Antibody mutations against an AsnC/Lrp ligand binding domain protein

The target is a protein containing the ligand binding domain of the AsnC/Lrp family of transcription regulators. The site is a lysine-rich helix, together with the loop and strand that follow it, and the binder is an antibody Fv with a heavy and a light chain. Every structure and every effect on binding here comes from a model's predictions, not from measurement.

The target sequence is: MVKSCILVNCKLLKTKKVVDLAKKQPGVKQVFPVHGRWDIAISTDDLDLKSIAEIGMTIYKAEGVEIVETLVGYPEG

The starting antibody is: VH: EVQLVESGGGLVQPGGSLRLSCAASGFTFSDYDMNWVRQAPGKGLEWVSWIKDEGSTANYADSVKGRFTISRDNAKNSLSLQMNSLRDEDTAVYYCAREESIRFVSAFDVWGQGTTVTVSS VL: DIQMTQSPSSVSASVGDRVTITCRASQGIDNMLAWYQQKPGKAPKFLIYAASNLASGVPSRFSGSGSGTDFTLTISSLQPEDFATYYCLQANYTPATFGGGTKVEIK

Modelled complex:
């Protein structure tokens, strides 16, 4: 079980729908629309790698999503 | 007039199956996520299931996961809940609810009148 | 999961009283909270979205406030038609979760 951060670029007009979808994914802790290189930042609870991948894939398939980059955390200690 | 009308409730034995329907009218059904919410007699509201506006993904409460299946037919403006392996604790009034999102905040803004499911030996 | 805790579970009040109902989320949900009114035998009625915004047609005696984890619904001058059970809801994160309800009884 590991933490993750998922970074998303999407078309400007799709940001609201992608944020709403991301919040619905089981295991998602927080979703932030952001300004900068990325449009949306997502943090997850501690999940297995399959669950993290499923979140990323669901978002990747969403209309207007251009890039999804998943950063998997190292265990502490 | 924006309206949701549930149907398909009834009396069923434990282990049985039942399919609920929700007919939508007065709005563009395919623009909205949809939910099922239930209320056991004398108890509070319990969320059951959610389905995305185009039907590509769905979520379930742990209490019904693996037994209930939510689906939608956007061409017919219809939401369904297939309930299998029914248990006494599934006895409730079942509501369909339209989910609206305003500035990233979701709420269930339109509700049907409910349909009653009774699971009894 | 985000637990929503309402208090009190019931309140008895007279017409004209100010009634306050609270809802507490087990983790921060910003303003992502809605309030509903339910009368016996009826579907819930949408009252407030985004913690503080009145739904269409809701009387101005209803107001909501709060952010983060602590939220309140206030009825500034209770009317006979306000006898009902009130529920809070967060529906942004899965699972969607309701508070346990607060029954308002007209004394």
């Amino acid at each position: 079980m590991v933490k993750s951060c998922i970074l998303v670029n999407c078309k400007l007009l799709k940001t609201k729908k992608v944020v709403d979808l991301a919040k619905k994914q089981p295991g998602v802790k927080q979703v932030f629309p952001v300004h900068g290189r990325w449009d949306i930042a997502i943090s997850t609870d501690d999940l297995d790698l399959k669950s993290i991948a499923e979140i990323g894939m669901t978002i990747y398939k969403a209309e207007g999503v251009e890039i999804v980059e998943t950063l998997v955390g190292y265990p502490e200690g | 007039e924006v309206q949701l009308v549930e149907s398909g409730g009834g009396l069923v034995q434990p282990g049985g199956s039942l399919r609920l329907s929700c007919a939508a009218s007065g709005f563009t059904f395919s623009d909205y996520d949809m939910n099922w919410v239930r209320q056991a007699p004398g108890k509070g509201l319990e969320w059951v299931s959610w389905i995305k506006d185009e039907g590509s993904t769905a979520n379930y409460a742990d209490s019904v996961k693996g037994r209930f299946t939510i689906s939608r037919d956007n061409a017919k403006n219809s939401l369904s809940l297939q309930m299998n392996s029914l248990r006494d604790e599934d006895t409730a009034v079942y509501y369909c609810a339209r989910e609206e999102s305003i500035r990233f905040v979701s709420a269930f803004d339109v509700w049907g009148q409910g349909t009653t499911v009774t699971v009894s030996s | 999961d985000i637990q929503m805790t309402q208090s009190p579970s019931s309140v008895s009040a007279s017409v004209g009283d100010r009634v306050t109902i609270t809802c507490r989320a087990s983790q921060g949900i910003d303003n992502m909270l809605a309030w509903y009114q339910q009368k016996p035998g009826k579907a819930p009625k949408f009252l407030i979205y985004a913690a503080s915004n009145l739904a269409s047609g809701v009387p101005s005696r209803f107001s909501g406030s709060g952010s983060g984890t602590d939220f309140t619904l206030t009825i500034s001058s209770l009317q006979p038609e306000d006898f009902a059970t009130y529920y809070c809801l967060q529906a942004n994160y899965t699972p969607a979760t309701f508070g346990g309800g607060t029954k308002v009884e007209i004394k």

Residues are numbered sequentially along each chain, not by an antibody scheme. On the target, the helix supplies Lys16, Lys17, Asp20, Lys23 and Lys24, the loop Gln25, Pro26 and Val28, and the strand Lys29, Gln30 and Val31. Each design makes one mutation in the template, meaning the best design so far, and is compared with it.

What does light M32E do to the starting antibody? Predicted affinity rises. Light Met32, in CDR-L1, rests against target Lys23, whereas glutamate forms a salt bridge with it. A side chain of similar length now answers the lysine's positive charge, which probably accounts for the gain. This design becomes the template.

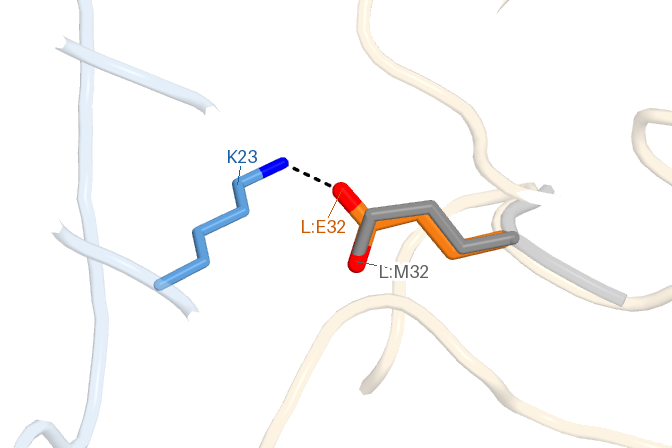
Light M32E beside target Lys23, with the old side chain in gray, the new one in orange and the target in blue. Here and below, any dashes link polar atoms that lie close in one sampled model; a bond that most other predictions lack is treated as absent in the text.

How does heavy W50D, in CDR-H2, fare? It is expected to hurt badly. Heavy Trp50 lies against target Lys24, and with aspartate in its place the antibody has no reliably predicted position on the target. Lysine has a long hydrocarbon stem beneath its charge, and a broad ring probably supports that stem as a short acid cannot. Tryptophan stays.

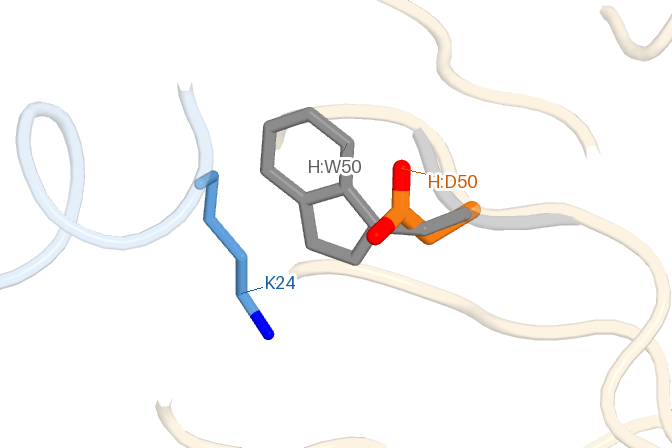
Heavy W50D, shown with target Lys24.

What about light Y93W, in CDR-L3? The mutation is predicted to be neutral. In this template light Tyr93 packs against target Lys23, and tryptophan extends that contact to Lys29, Gln30 and Val31. Light Thr94 gains contacts too, but heavy Asp53 loses its salt bridge to target Lys17, and heavy Ser101 its hydrogen bonds to Lys16. The gains and losses may cancel, and the template is unchanged.

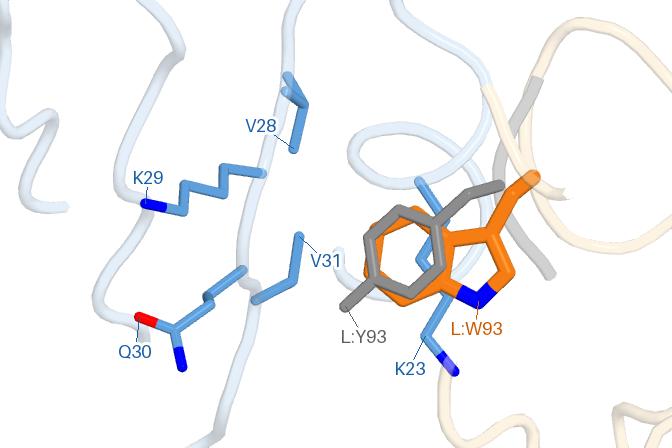
Light Y93W with target Lys23 and Val28 through Val31.

And light Y93L, at the same position? Predicted affinity is about the same. Leucine keeps the contact with target Lys23, suggesting that an aliphatic side chain can supply this packing as well as a ring can. Elsewhere, hydrogen bonds to target Lys16 and Lys24 give way to packing against Pro26 and Pro33. The template keeps tyrosine.

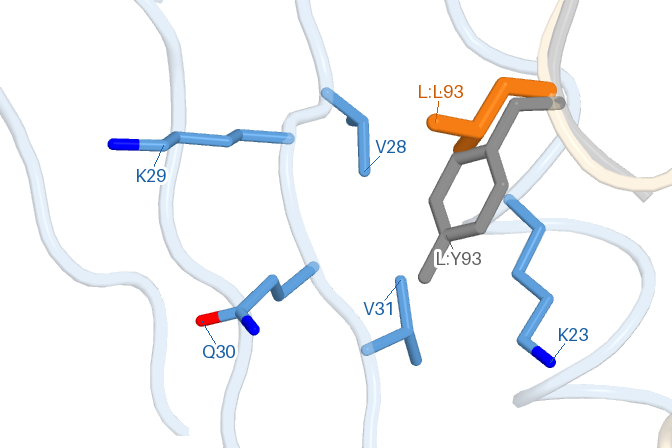
Light Y93L with target Lys23 and Val28 through Val31.

What happens with heavy W50E? Predicted affinity falls steeply. Glutamate reaches farther than aspartate, but it too removes the ring that lies against target Lys24, and again the complex cannot be modelled with confidence. A nearby lysine is apparently not reason enough to introduce an acid, and the mutation is dropped.

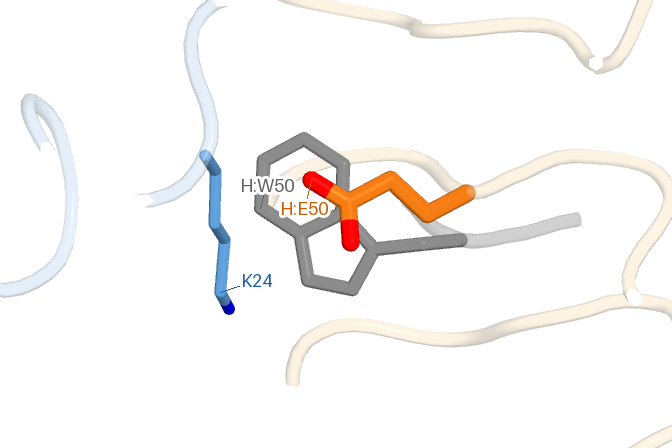
Heavy W50E next to target Lys24.

How does the antibody take light T94K, in CDR-L3? It is expected to be a far weaker binder. Light Thr94 sits against target Lys24 and hydrogen bonds to its backbone, while the lysine design has no dependable binding geometry. A long, positive side chain may both crowd this spot and repel the target's lysines. Threonine is retained.

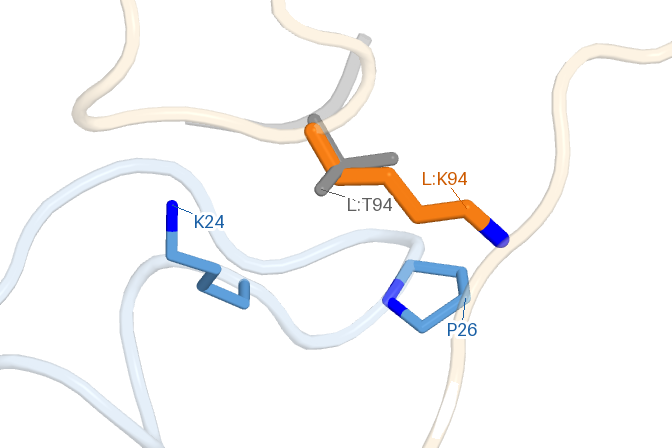
Light T94K with target Lys24 and Pro26.

What does heavy S101E do in CDR-H3? Predicted affinity is much higher, and this design becomes the template. Heavy Ser101 hydrogen bonds to target Lys16 and Asp20. Glutamate gives up those bonds and sits near the like charge of Asp20, and other heavy chain contacts with target Lys17, Val19 and Leu21 disappear.

Meanwhile, light Gln27 gains a hydrogen bond to the backbone of target Lys29, and light Thr94 gains a backbone hydrogen bond with Lys23 and packing against Pro26. The local contacts do not explain the improvement. The antibody may settle differently, or extra negative charge may suit such a lysine-rich surface.

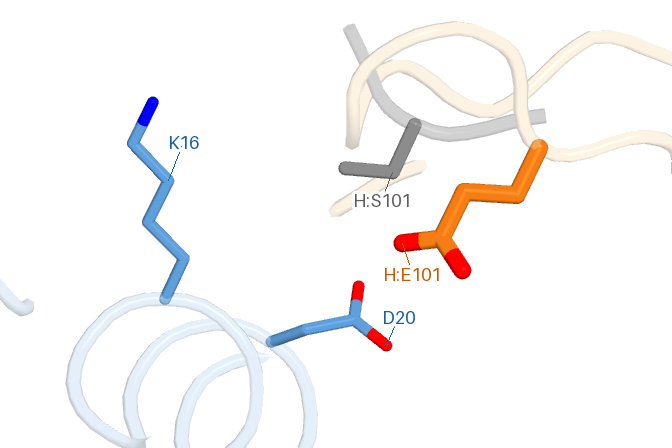
Heavy S101E with target Lys16 and Asp20.

Does heavy F104Y, in the same loop, change anything? Predicted affinity hardly moves. Both rings lean on target Lys16, and the added hydroxyl finds no hydrogen bond partner on the target. Light Tyr93 picks up a contact with target Lys29, to no evident effect. Phenylalanine remains.

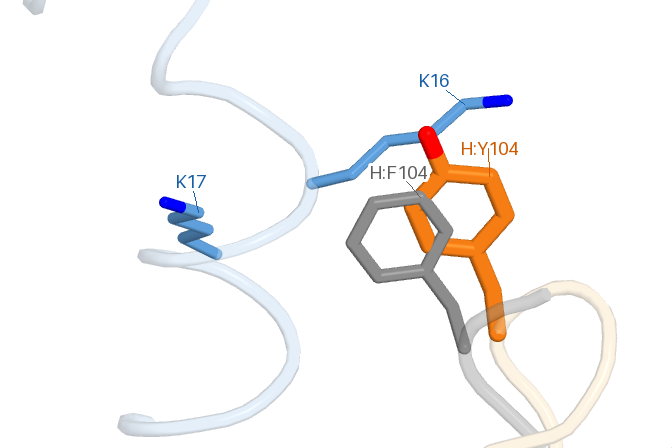
Heavy F104Y with target Lys16 and Lys17.

What is the effect of light Y93F? It is predicted to be strongly deleterious. In the current template, light Tyr93 touches target Lys23 and Gln30 and hydrogen bonds to the backbone of Val31. Phenylalanine, lacking the hydroxyl, keeps only the Lys23 contact. The Val31 bond was absent from the earlier template, which may be why tryptophan and leucine were tolerated there. Tyrosine is kept.

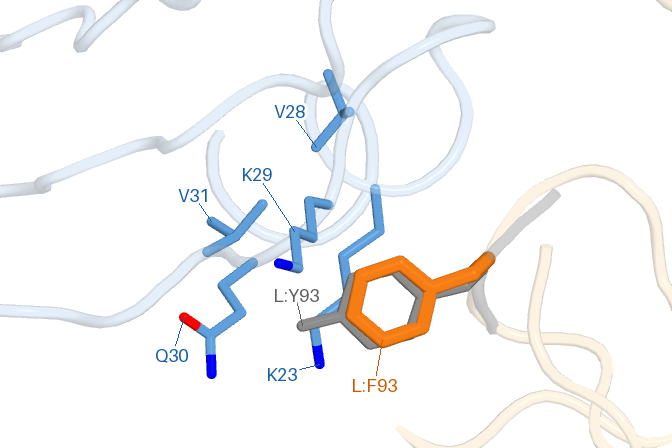
Light Y93F with target Lys23 and Val28 through Val31.

Where does heavy W50V leave the design? Its predicted affinity is far lower. Valine makes no lasting contact with the target, so the tryptophan's packing against Lys24 is lost, as are the hydrogen bond from heavy Asn59 to that lysine's backbone and the contact of light Thr94 with target Pro26. Valine is uncharged, so the likely problem shared by all three replacements is the missing large ring. The template stands.

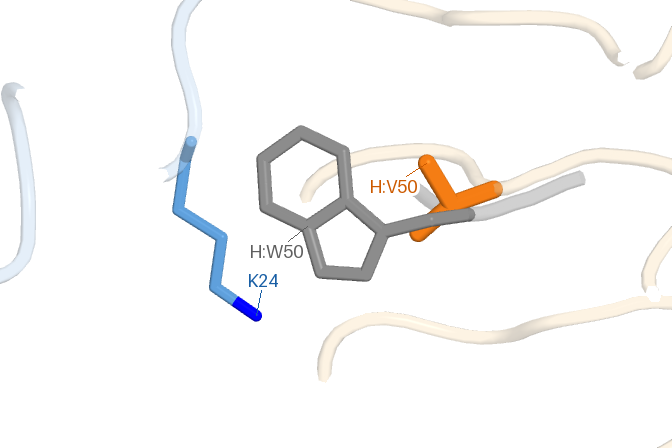
Heavy W50V next to target Lys24.

What comes of heavy N59Y, in CDR-H2? It is expected neither to help nor to hurt. Heavy Asn59 hydrogen bonds to the backbone of target Lys24 and rests on Pro26. Tyrosine keeps the proline contact and bonds to Gln25 instead, while light Thr94 gains a bond to the Lys24 backbone. This looks like an even exchange, and it is not carried forward.

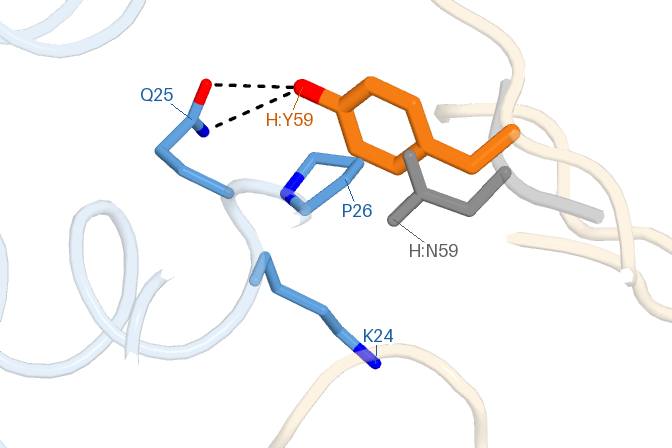
Heavy N59Y with target Lys24, Gln25 and Pro26.

How about heavy S106R, in CDR-H3? This mutation is predicted to be beneficial. Heavy Ser106 has no consistent target contact, but arginine reaches target Asp20 to form a salt bridge and lies along Lys24, despite their like charges. Heavy Phe104 adds packing against target Lys17 and Asp20, and heavy Glu101 is no longer close to Asp20. Giving that acid a positive partner plausibly outweighs any repulsion from the lysine. Arginine joins the template.

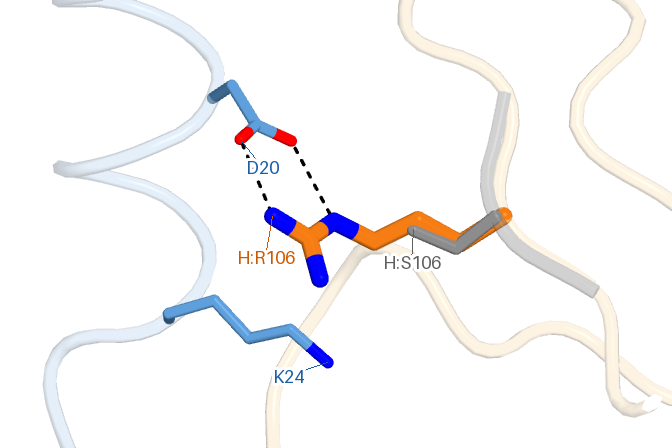
Heavy S106R with target Asp20 and Lys24.

What does light Y93L do in this template? Predicted affinity falls sharply. Leucine still meets target Lys23, but loses tyrosine's contact with Gln30 and its hydrogen bond to Val31. Heavy Phe104 and Arg106 also lose some packing against the helix. The same mutation was predicted to be neutral earlier, probably because tyrosine then had less to lose. A tolerated substitution is worth checking again once the rest of the interface changes. Tyrosine stays.

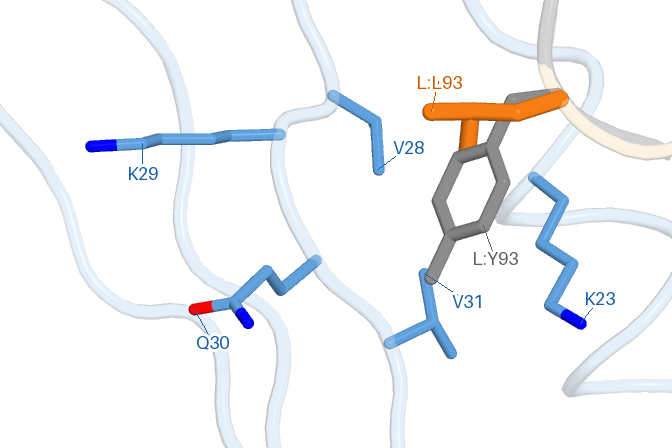
Light Y93L with target Lys23 and Val28 through Val31.

What follows from light N92W, next door in CDR-L3? It is expected to hurt a great deal. Light Asn92 only grazes target Asp20, Lys23 and Lys24, yet with tryptophan there the model finds no convincing arrangement of the complex. Faint contact need not mean spare room, and the ring may be too bulky to fit beside the helix. The mutation is set aside.

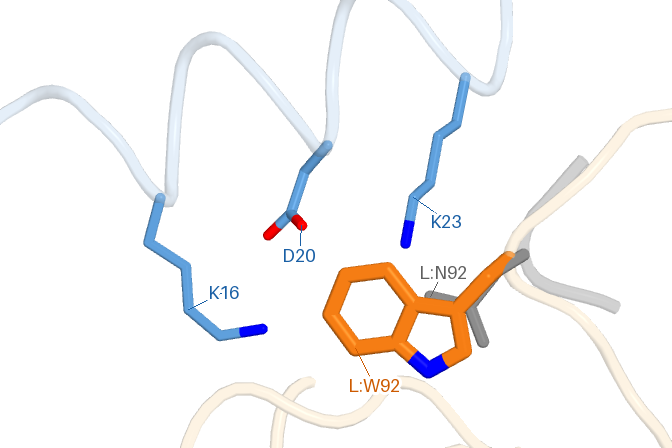
Light N92W with target Lys16, Asp20 and Lys23.

How does heavy F104W compare with the template? Predicted affinity is essentially level. Tryptophan covers the same target residues as phenylalanine, namely Lys16, Lys17 and Asp20. As with tyrosine earlier, a different aromatic ring seems to do the same job, so phenylalanine is kept.

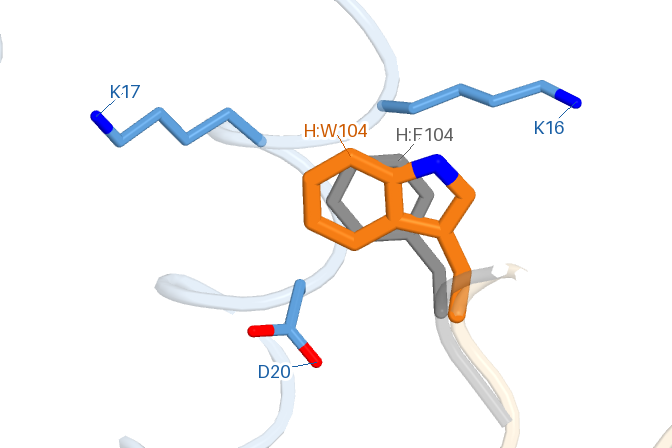
Heavy F104W with target Lys16, Lys17 and Asp20.

What does heavy R106Q bring? The design is expected to be a weaker binder. Glutamine only brushes target Asp20, with neither arginine's salt bridge nor its packing against Lys24. Heavy Phe104 loses its contacts with target Lys17 and Asp20, and heavy Glu101 is again near that acid. Polarity alone appears insufficient here, and the template retains arginine.

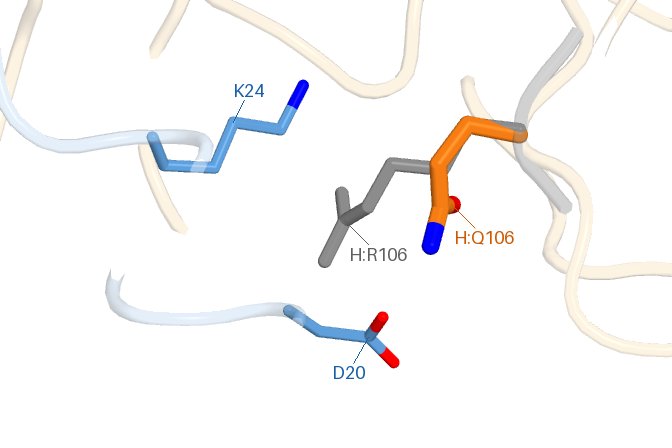
Heavy R106Q with target Asp20 and Lys24.

And heavy E99Y, near the start of CDR-H3? It is predicted to be highly deleterious. Heavy Glu99 forms a salt bridge with target Lys24, and the tyrosine design yields no trustworthy model of the complex. The lost charge, the added bulk or both could be responsible. Glutamate remains.

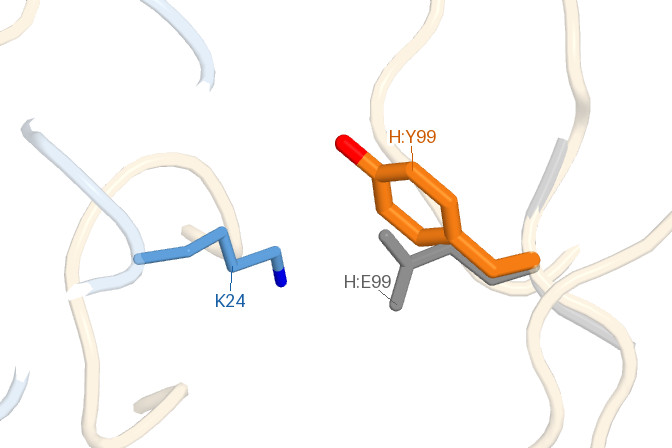
Heavy E99Y, shown with target Lys24.

What does heavy N59Y do with heavy Arg106 in place? Once more it is predicted to be neutral. Tyrosine again trades the hydrogen bond to the target's Lys24 backbone for one to Gln25, and stays against Pro26. Light Thr94 bonds to the Lys24 backbone, and light Asp30 gains a salt bridge with target Lys23, but these additions bring no clear predicted benefit. Asparagine is kept.

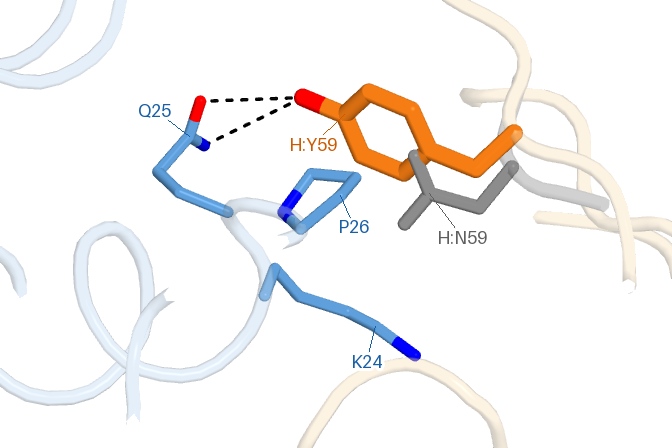
Heavy N59Y with target Lys24, Gln25 and Pro26.

The best design of the series combines light M32E with heavy S101E/S106R. Its interface is modelled with confidence, and its predicted affinity is far higher than that of the starting antibody.

Its sequence is: VH: EVQLVESGGGLVQPGGSLRLSCAASGFTFSDYDMNWVRQAPGKGLEWVSWIKDEGSTANYADSVKGRFTISRDNAKNSLSLQMNSLRDEDTAVYYCAREEEIRFVRAFDVWGQGTTVTVSS VL: DIQMTQSPSSVSASVGDRVTITCRASQGIDNELAWYQQKPGKAPKFLIYAASNLASGVPSRFSGSGSGTDFTLTISSLQPEDFATYYCLQANYTPATFGGGTKVEIK

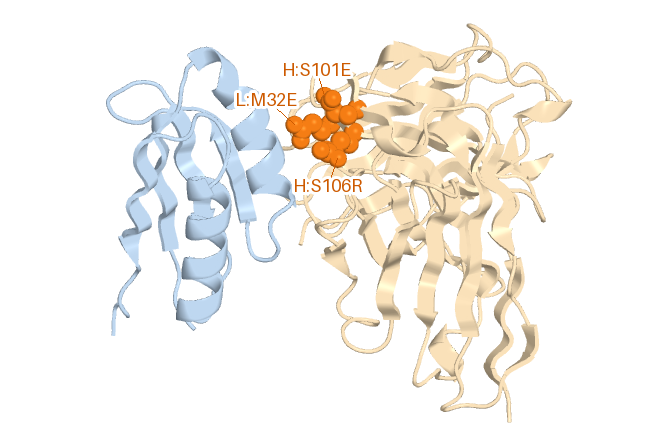
The whole final complex, with the target in pale blue, the antibody in pale orange and the side chains of light M32E and heavy S101E/S106R as orange spheres.

Against this target, the predictions favor a binder that surrounds Lys24. Heavy Trp50 supplies a large ring against it, heavy Glu99 an opposite charge and light Thr94 a compact packing partner, while heavy Asn59 and the backbone of light Ala91 add hydrogen bonds. They also favor matching the nearby charges of the helix, with glutamate at light 32 for target Lys23 and arginine at heavy 106 for target Asp20. Glutamate is strongly preferred to serine at heavy 101, although no direct contact explains why.

Along the target's strand, the predictions favor tyrosine at light 93 once its hydroxyl can reach the Val31 backbone, with light Gln27 bonding to the backbone of Lys29. There is more freedom at heavy 104, where phenylalanine, tyrosine and tryptophan perform alike, and at heavy 59, where tyrosine can stand in for asparagine. The changes to avoid are a small or acidic side chain at heavy 50, a lysine at light 94, a bulky ring at light 92 or heavy 99, and any replacement that gives up the hydrogen bond from light Tyr93 or the salt bridge from heavy Arg106.